# Changing a minibinder against an AdoMet activation domain-containing protein

The target is an AdoMet activation domain-containing protein from the PVC group.

Target sequence: MTIDTKDAVRYLQMEDAVTDAVLSRRIAQLCGLAAGTIRPSYTWKRFPISEHGISSGGLTLQMSRTLTTHLRGCRAAYLMCGTLGAGFDAFMRRVSVTSGADALIVQAIGTAAIEKLMDSVEDKIRAELRAGETLTARYSPGYGDFRLTEQKTMLSLLDASRTAGISLTDALLMVPSKSVSAIAGVKH

Starting binder sequence: MSEKARKVLEAFKPLPLDFDPDNDPAFREILRVARENPEEFYQVYREDPKFTPEHKARLMFTVLERLA

Predicted starting complex, target first:
Amino acid sequence: MTIDTKDAVRYLQMEDAVTDAVLSRRIAQLCGLAAGTIRPSYTWKRFPISEHGISSGGLTLQMSRTLTTHLRGCRAAYLMCGTLGAGFDAFMRRVSVTSGADALIVQAIGTAAIEKLMDSVEDKIRAELRAGETLTARYSPGYGDFRLTEQKTMLSLLDASRTAGISLTDALLMVPSKSVSAIAGVKH
Amino acid sequence: MSEKARKVLEAFKPLPLDFDPDNDPAFREILRVARENPEEFYQVYREDPKFTPEHKARLMFTVLERLA
Repeated sequence: MTIDTKDAVRYLQMEDAVTDAVLSRRIAQLCGLAAGTIRPSYTWKRFPISEHGISSGGLTLQMSRTLTTHLRGCRAAYLMCGTLGAGFDAFMRRVSVTSGADALIVQAIGTAAIEKLMDSVEDKIRAELRAGETLTARYSPGYGDFRLTEQKTMLSLLDASRTAGISLTDALLMVPSKSVSAIAGVKH
Repeated sequence: MSEKARKVLEAFKPLPLDFDPDNDPAFREILRVARENPEEFYQVYREDPKFTPEHKARLMFTVLERLA
């Protein structure tokens, strides 16, 4: 996976401020090092949407108001998740021991990389859509009134531990740490 | 640590673009949080709606400069 320095700068929210050649070079160097540590894993699954929401195998995803609005008019949805892998976690730990500035830069690099991975997952989903179907934008637990506790249900519906190597701690933290889960509605 | 970082950033007034990082007590607290927990600082910084993009760029640049 390649990480563009421009994407890292965007996730640092410094697009208009980065004119320093030394800082720009350091960000590019860290992008190159980070890319070597990433072993991406991902999975997705399509579900029908019923009056009771999204259910399978005795599990039901709780439909919040903002999630319901996001999925308005959709009869199906895709759940998805992805991770940069444990190697990136180890890289973040190594960097944080040596430089606080580099640790912040690597946080933004990780965000750029996981978003790029999830964009590629969406592209794979689009390739299997039926004629006339499109996807809504991704919507994740923790946004709006969609509770972060629903992340456990989403990962269970995806069988994410077996299919993508993604799990939660008892404190509901993702393992590996640079991991995302999301839902996108299918529009006709 | 998440709650402490959030309280500091919530109390942080929008910085003028010409703020003095050596003499701003609010920035001193922001820098301390960034040094102690860069991951948590980044998460709160990214989501804070109080700042324009220009203010965020100035803040992050100054934090990176002082952590270097």

All structures and outcomes here are computed predictions, and none has been confirmed by experiment.

## 1. M60W and L64Y

Think of M60W with L64Y as a large downgrade to predicted binding. In the parent sequence, here the starting binder, both positions lie on helix 4. Met60 rests on the target's Leu12 and Met14, and Leu64 on its Met14, Leu23, Ala101, Leu104 and Ile105. The mutant has no reliable placement on the target, possibly because rigid aromatic rings crowd this hydrophobic patch.

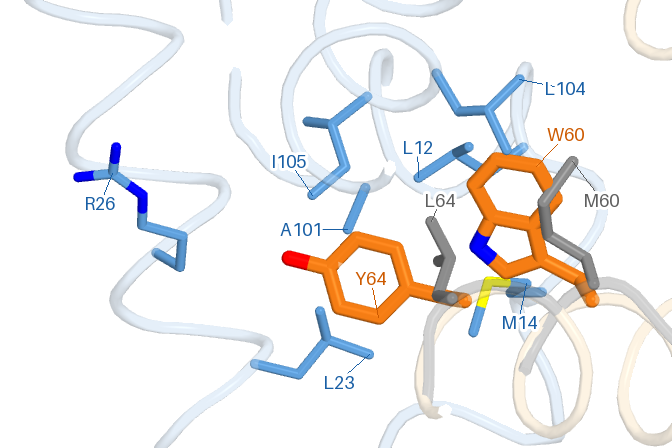
L64Y and M60W overlaid on the parent's pose near target Leu12, Met14 and Leu104, with old side chains gray, new ones orange and target residues blue. Dashes in these pictures mark polar contacts in a single prediction; the text counts only contacts that most of the models share.

## 2. Y42H and P53Y

The predicted effect of Y42H and P53Y on binding, judged against the parent sequence, is a steep reduction. Tyr42, on binder helix 3, hydrogen-bonds to the backbone of target Tyr11 and lies against target Gln107 and Ala108, whereas Pro53 only grazes target Gln13. No convincing complex forms. The shorter histidine may fall short of that backbone, though the two changes cannot be separated.

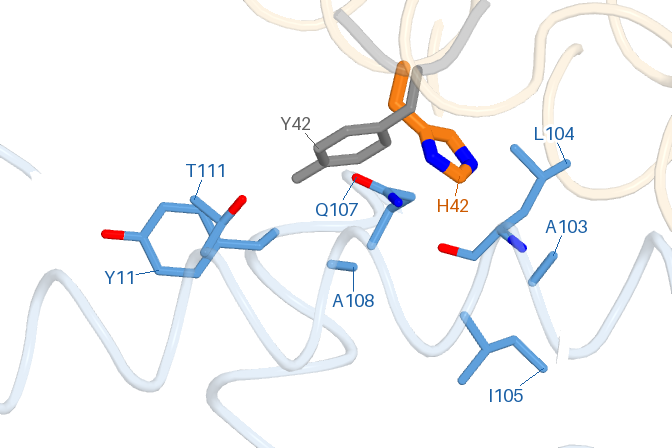
Y42H overlaid on the parent's pose, with target Tyr11, Gln107 and Ala108.

## 3. L64K and A68V

L64K and A68V render the binder far less potent at binding the target, as modelled. Ala68, at the binder's tip, scarcely reaches target Ala101, while Leu64 sits among nonpolar target side chains. The mutant's position is unresolved, plausibly because burying a lysine charge there costs hydration without supplying a partner.

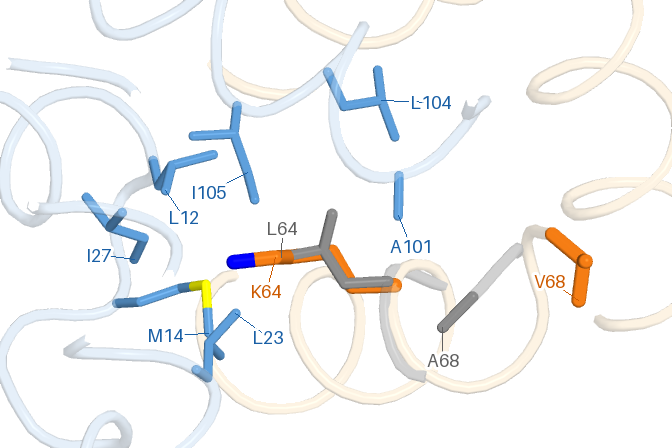
L64K and A68V overlaid on the parent's pose, with target Met14, Ala101, Leu104 and Ile105.

## 4. L17P, P53R and F61R

Together, L17P, P53R and F61R are a predicted gain for binding. On helix 4, Arg53 forms salt bridges with Glu15 and Asp16 in a target loop that proline did not engage. Phe61 lay against target Met14 and Leu23. Arg61 keeps the Met14 contact, hydrogen-bonds to the backbone of target Val18 and pairs with target Asp20. Binder Ala57 also settles onto Met14, while loop position 17 has no lasting target contact before or after.

Arginine seems suited to this acidic edge, offering a hydrocarbon stem for packing and a positive tip for carboxylates, although no single change can be credited. This mutant becomes the parent sequence.

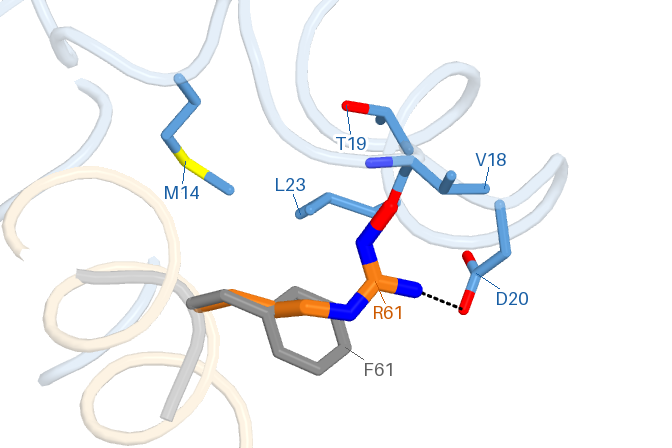
F61R with target Met14, Val18, Asp20 and Leu23.

## 5. P38S and Y42S

Think of P38S with Y42S as a major downgrade to computed binding. On helix 3, Pro38 covers target Ala103 and Leu104, and Tyr42 spans target Tyr11, Gln107 and Ala108. The mutant finds no dependable pose. Small, polar serines probably leave this surface uncovered, and serine's hydroxyl has much less reach than tyrosine's.

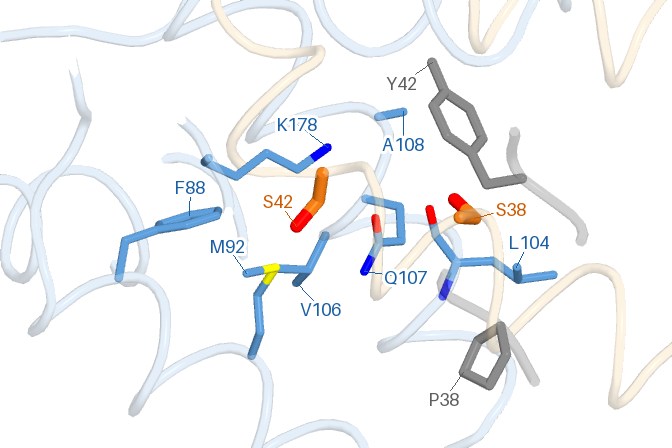
Y42S and P38S overlaid on the parent's pose, with target Leu104, Gln107 and Ala108.

## 6. A34V, Y45K and L64F

Against the parent sequence, the modelled effect of A34V, Y45K and L64F is a sharp reduction in binding. Ala34 on helix 2 only brushes target Leu104, but Tyr45 on helix 3 hydrogen-bonds to the backbone of target Leu12 and leans on target Gln13. No trustworthy pose remains. Lysine may be a poor substitute for that tyrosine, and phenylalanine, though hydrophobic, may be the wrong shape for Leu64's site.

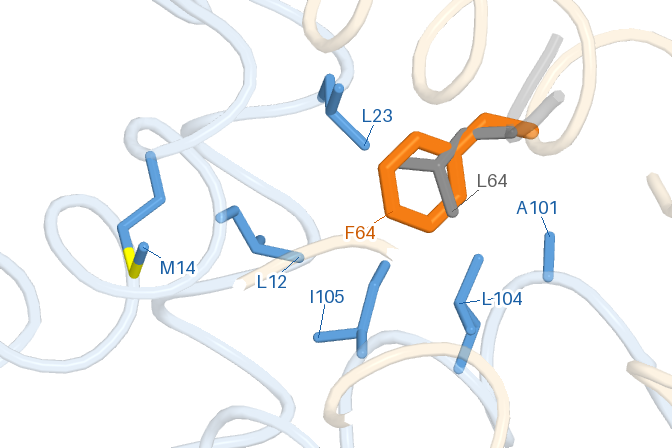
L64F with target Met14, Leu23, Ala101, Leu104 and Ile105.

## 7. R46P and R53P

R46P and R53P are predicted to render the binder less potent at binding the target. Arg46 on helix 3 touches target Tyr11 and uses its own backbone to hydrogen-bond with target Gln13. Pro46 merely rests against Gln13, and Pro53 gives up the salt bridges to target Glu15 and Asp16.

Binder Tyr42 also loses its bond and packing with Tyr11, meeting target Leu12 instead. Binder Pro38 shifts from target Ala103 to Gln107, and binder Ala34 reaches target Leu104. Proline may be distorting helix 3, but the lost charge pairs could also explain the decline.

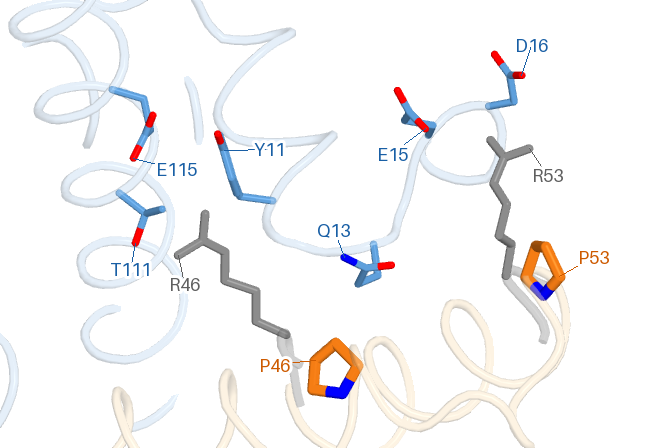
R46P and R53P with target Tyr11, Gln13, Glu15 and Asp16.

## 8. M60L and L64E

M60L with L64E is a heavy loss for predicted binding, and the mutant cannot be placed with confidence. Leucine keeps position 60 nonpolar, though it is shorter and branched where methionine stretches over target Leu12 and Met14. Glutamate is the likelier problem, since it would bring a charge against target Leu104 and Ile105.

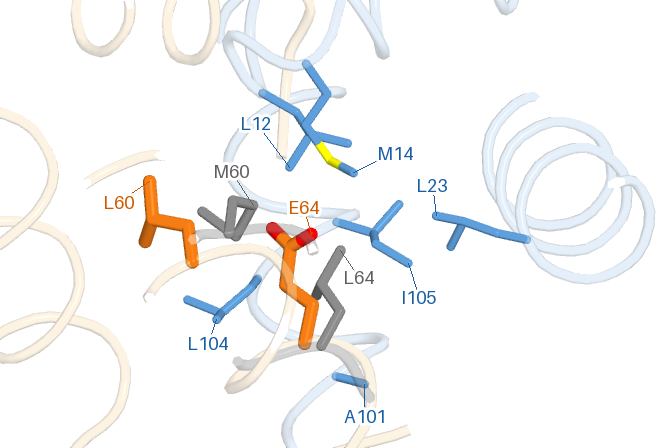
L64E and M60L overlaid on the parent's pose, with target Leu12, Met14, Leu104 and Ile105.

## 9. Y42F and Y45E

Think of Y42F with Y45E as a severe downgrade to modelled binding. Phe42 still lies on target Gln107 and Ala108 and adds Leu12 and Leu104, but without a hydroxyl it makes no bond to the Tyr11 backbone. Glu45 keeps none of tyrosine's hold on target Leu12 and Gln13.

Binder Arg46 loses its bond to Gln13, and binder Ala57 leaves target Met14. Binder Pro38 trades target Ala103 for Gln107, and binder Ala34 meets Leu104. The extra packing apparently cannot make up for the loosened grip around target residues 11 to 14.

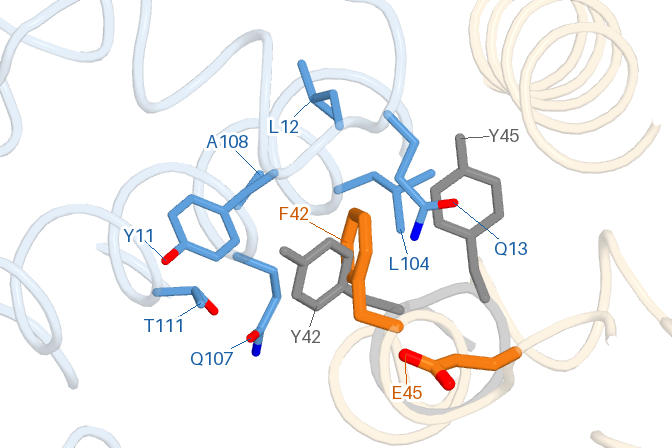
Y42F and Y45E with target Tyr11, Leu12, Gln13, Gln107 and Ala108.

## 10. R46I, V63A and L67V

Relative to the parent sequence, the computed effect of R46I, V63A and L67V is a large reduction in binding. Arg46 adjoins target Tyr11 and Gln13. On helix 4, Val63 hardly meets target Leu104, while Leu67 covers target Gly100, Ala101 and Leu104. The mutant's pose is uncertain. Valine may be too short for that shallow surface, and both valine and isoleucine favor helices less than the residues they replace.

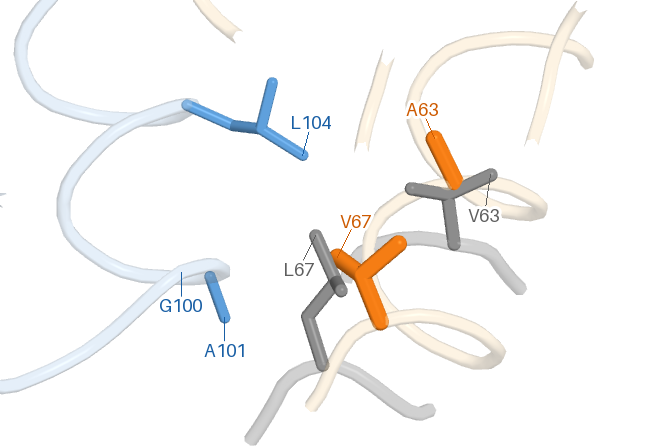
L67V and V63A with target Gly100, Ala101 and Leu104.

## 11. K13R and P38I

K13R and P38I render the binder more potent at binding the target, according to the prediction. Binder position 13 lies in a loop and makes no sustained target contact with either side chain. Ile38 keeps proline's contacts with target Ala103 and Leu104 and extends to Gly100. Binder Tyr42 and Met60 now also touch Leu104, while Leu67 lets go of it.

Glycine and alanine leave room on the target helix that a larger hydrophobic side chain can plausibly fill, although P38I is not tested alone. This mutant becomes the parent sequence.

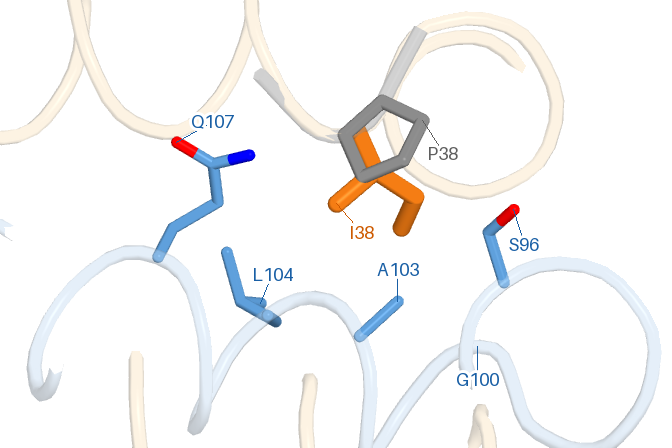
P38I with target Gly100, Ala103 and Leu104.

## 12. A5R, K56R and L64Q

The combination of A5R, K56R and L64Q is a large predicted loss for binding. Ala5 on helix 1 has no regular target contact, Lys56 on helix 4 hydrogen-bonds to target Gln13, and Leu64 nestles among target Met14, Ala101, Leu104 and Ile105. No credible pose emerges. Arginine can still donate hydrogen bonds, so suspicion falls mainly on glutamine's polar amide in a nonpolar site.

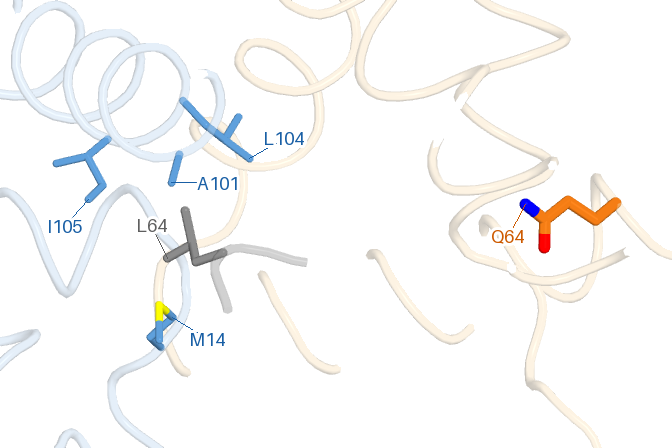
L64Q overlaid on the parent's pose, with target Met14, Ala101, Leu104 and Ile105.

## 13. R46L, R53P and A57K

Think of R46L, R53P and A57K as a steep downgrade to expected binding. In this parent sequence, Arg46 bonds to target Gln13 through its backbone, and Arg53 only skims target Gln13, Glu15 and Asp16. Ala57 fits against target Met14 and Ala17. The mutant lacks a well-defined placement, perhaps because lysine needs more room than alanine's methyl group, though the other changes may contribute.

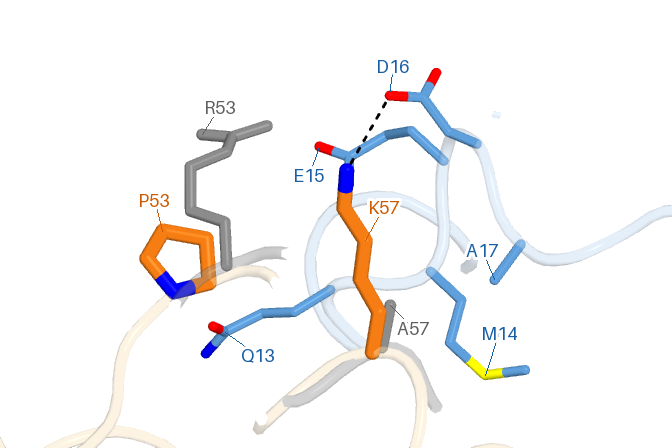
A57K and R53P with target Gln13, Met14, Glu15, Asp16 and Ala17.

## 14. R28E, A57R and L64Q

The predicted effect of R28E, A57R and L64Q, judged against the parent sequence, is a drastic reduction in binding. Arg28 on helix 2 does not consistently touch the target. The other changes put long, polar side chains at two nonpolar contacts flanking target Met14, which may be why no reliable complex appears.

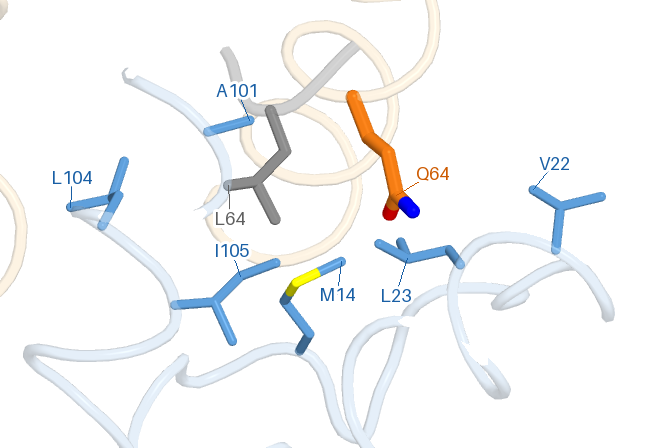
L64Q overlaid on the parent's pose, with target Met14, Leu23, Leu104 and Ile105.

## 15. E47D, A57R and L64Q

E47D, A57R and L64Q are computed to render the binder much less potent at binding the target. The pose is again in doubt. E47D preserves the charge at a helix 3 position with no persistent target contact, which points toward the helix 4 pair shared with the preceding mutant.

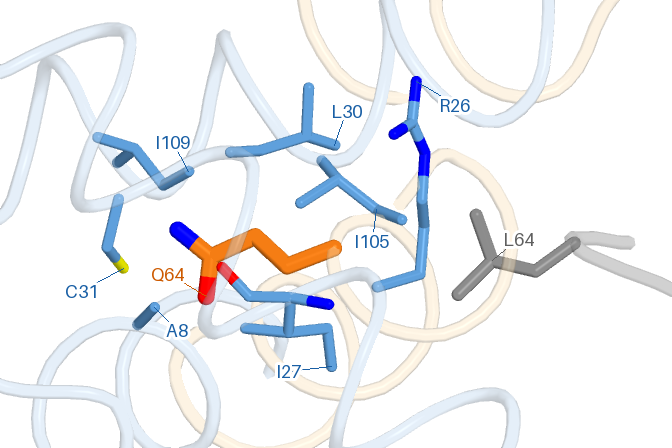
L64Q overlaid on the parent's pose, with target Arg26, Ile27, Leu30 and Ile105.

## 16. K56R, A57R and L64Q

Together, K56R, A57R and L64Q are a major loss for modelled binding, with no secure pose. Arg56 retains the charge of the lysine that bonds to target Gln13. Any such bond evidently fails to offset the probable crowding at binder position 57 and the polarity at 64.

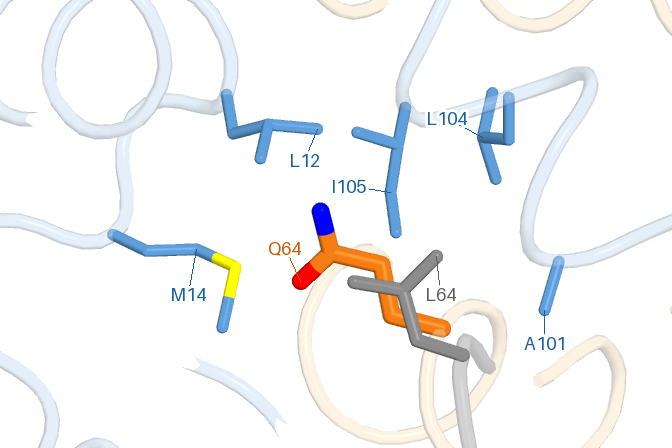
L64Q overlaid on the parent's pose, with target Leu12, Met14, Leu104 and Ile105.

## 17. A57R and L64Q

Think of A57R with L64Q as a large downgrade to predicted binding. Replacing the alanine against target Met14 and Ala17 and the leucine in the hydrophobic patch is enough to leave the complex undefined. R28E, E47D and K56R are therefore not needed to explain the three preceding outcomes, though the shares of A57R and L64Q remain unknown.

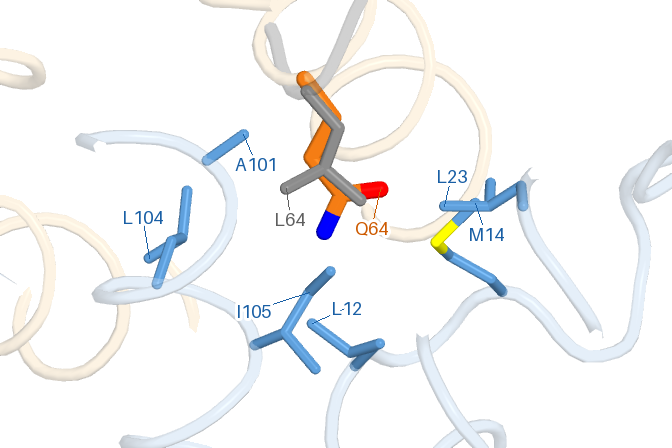
L64Q overlaid on the parent's pose, with target Met14, Ala101, Leu104 and Ile105.

## What the predictions favor

The best design is mutant 11, carrying K13R, L17P, P38I, P53R and F61R. Its interface is modelled with confidence, and its predicted binding is far better than that of the starting binder.

Final binder sequence: MSEKARKVLEAFRPLPPDFDPDNDPAFREILRVARENIEEFYQVYREDPKFTREHKARLMRTVLERLA

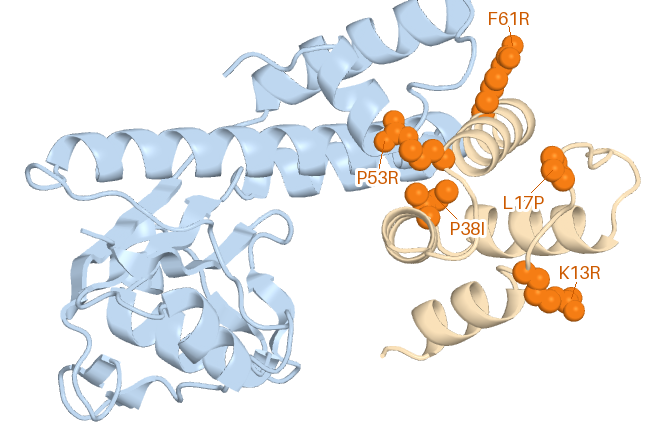
The whole final complex, with the target pale blue, the binder pale orange and side chains that differ from the start as orange spheres.

The predictions favor a binder whose helices 3 and 4 cover the target's hydrophobic patch around Met14 and Leu104. Binder Leu64 is central, supported by Phe41, Met60 and Leu67. Isoleucine suits binder position 38, over target Gly100 and Ala103, and a small alanine suits position 57, against the target loop.

Beside this patch, the favored designs use Tyr42 and Tyr45 to hydrogen-bond with the backbone of target Tyr11 and Leu12, while Lys56 and the backbone of Arg46 engage target Gln13. Arginines at binder positions 53 and 61 are compatible with the acidic edge, but their salt bridges do not persist in the final model and seem secondary.

The predictions disfavor mutants with charged, polar or aromatic side chains at binder position 64, long side chains at 57, or replacements for Arg46 or either interface tyrosine. Because the changes always come in groups, these preferences are inferred from recurring patterns.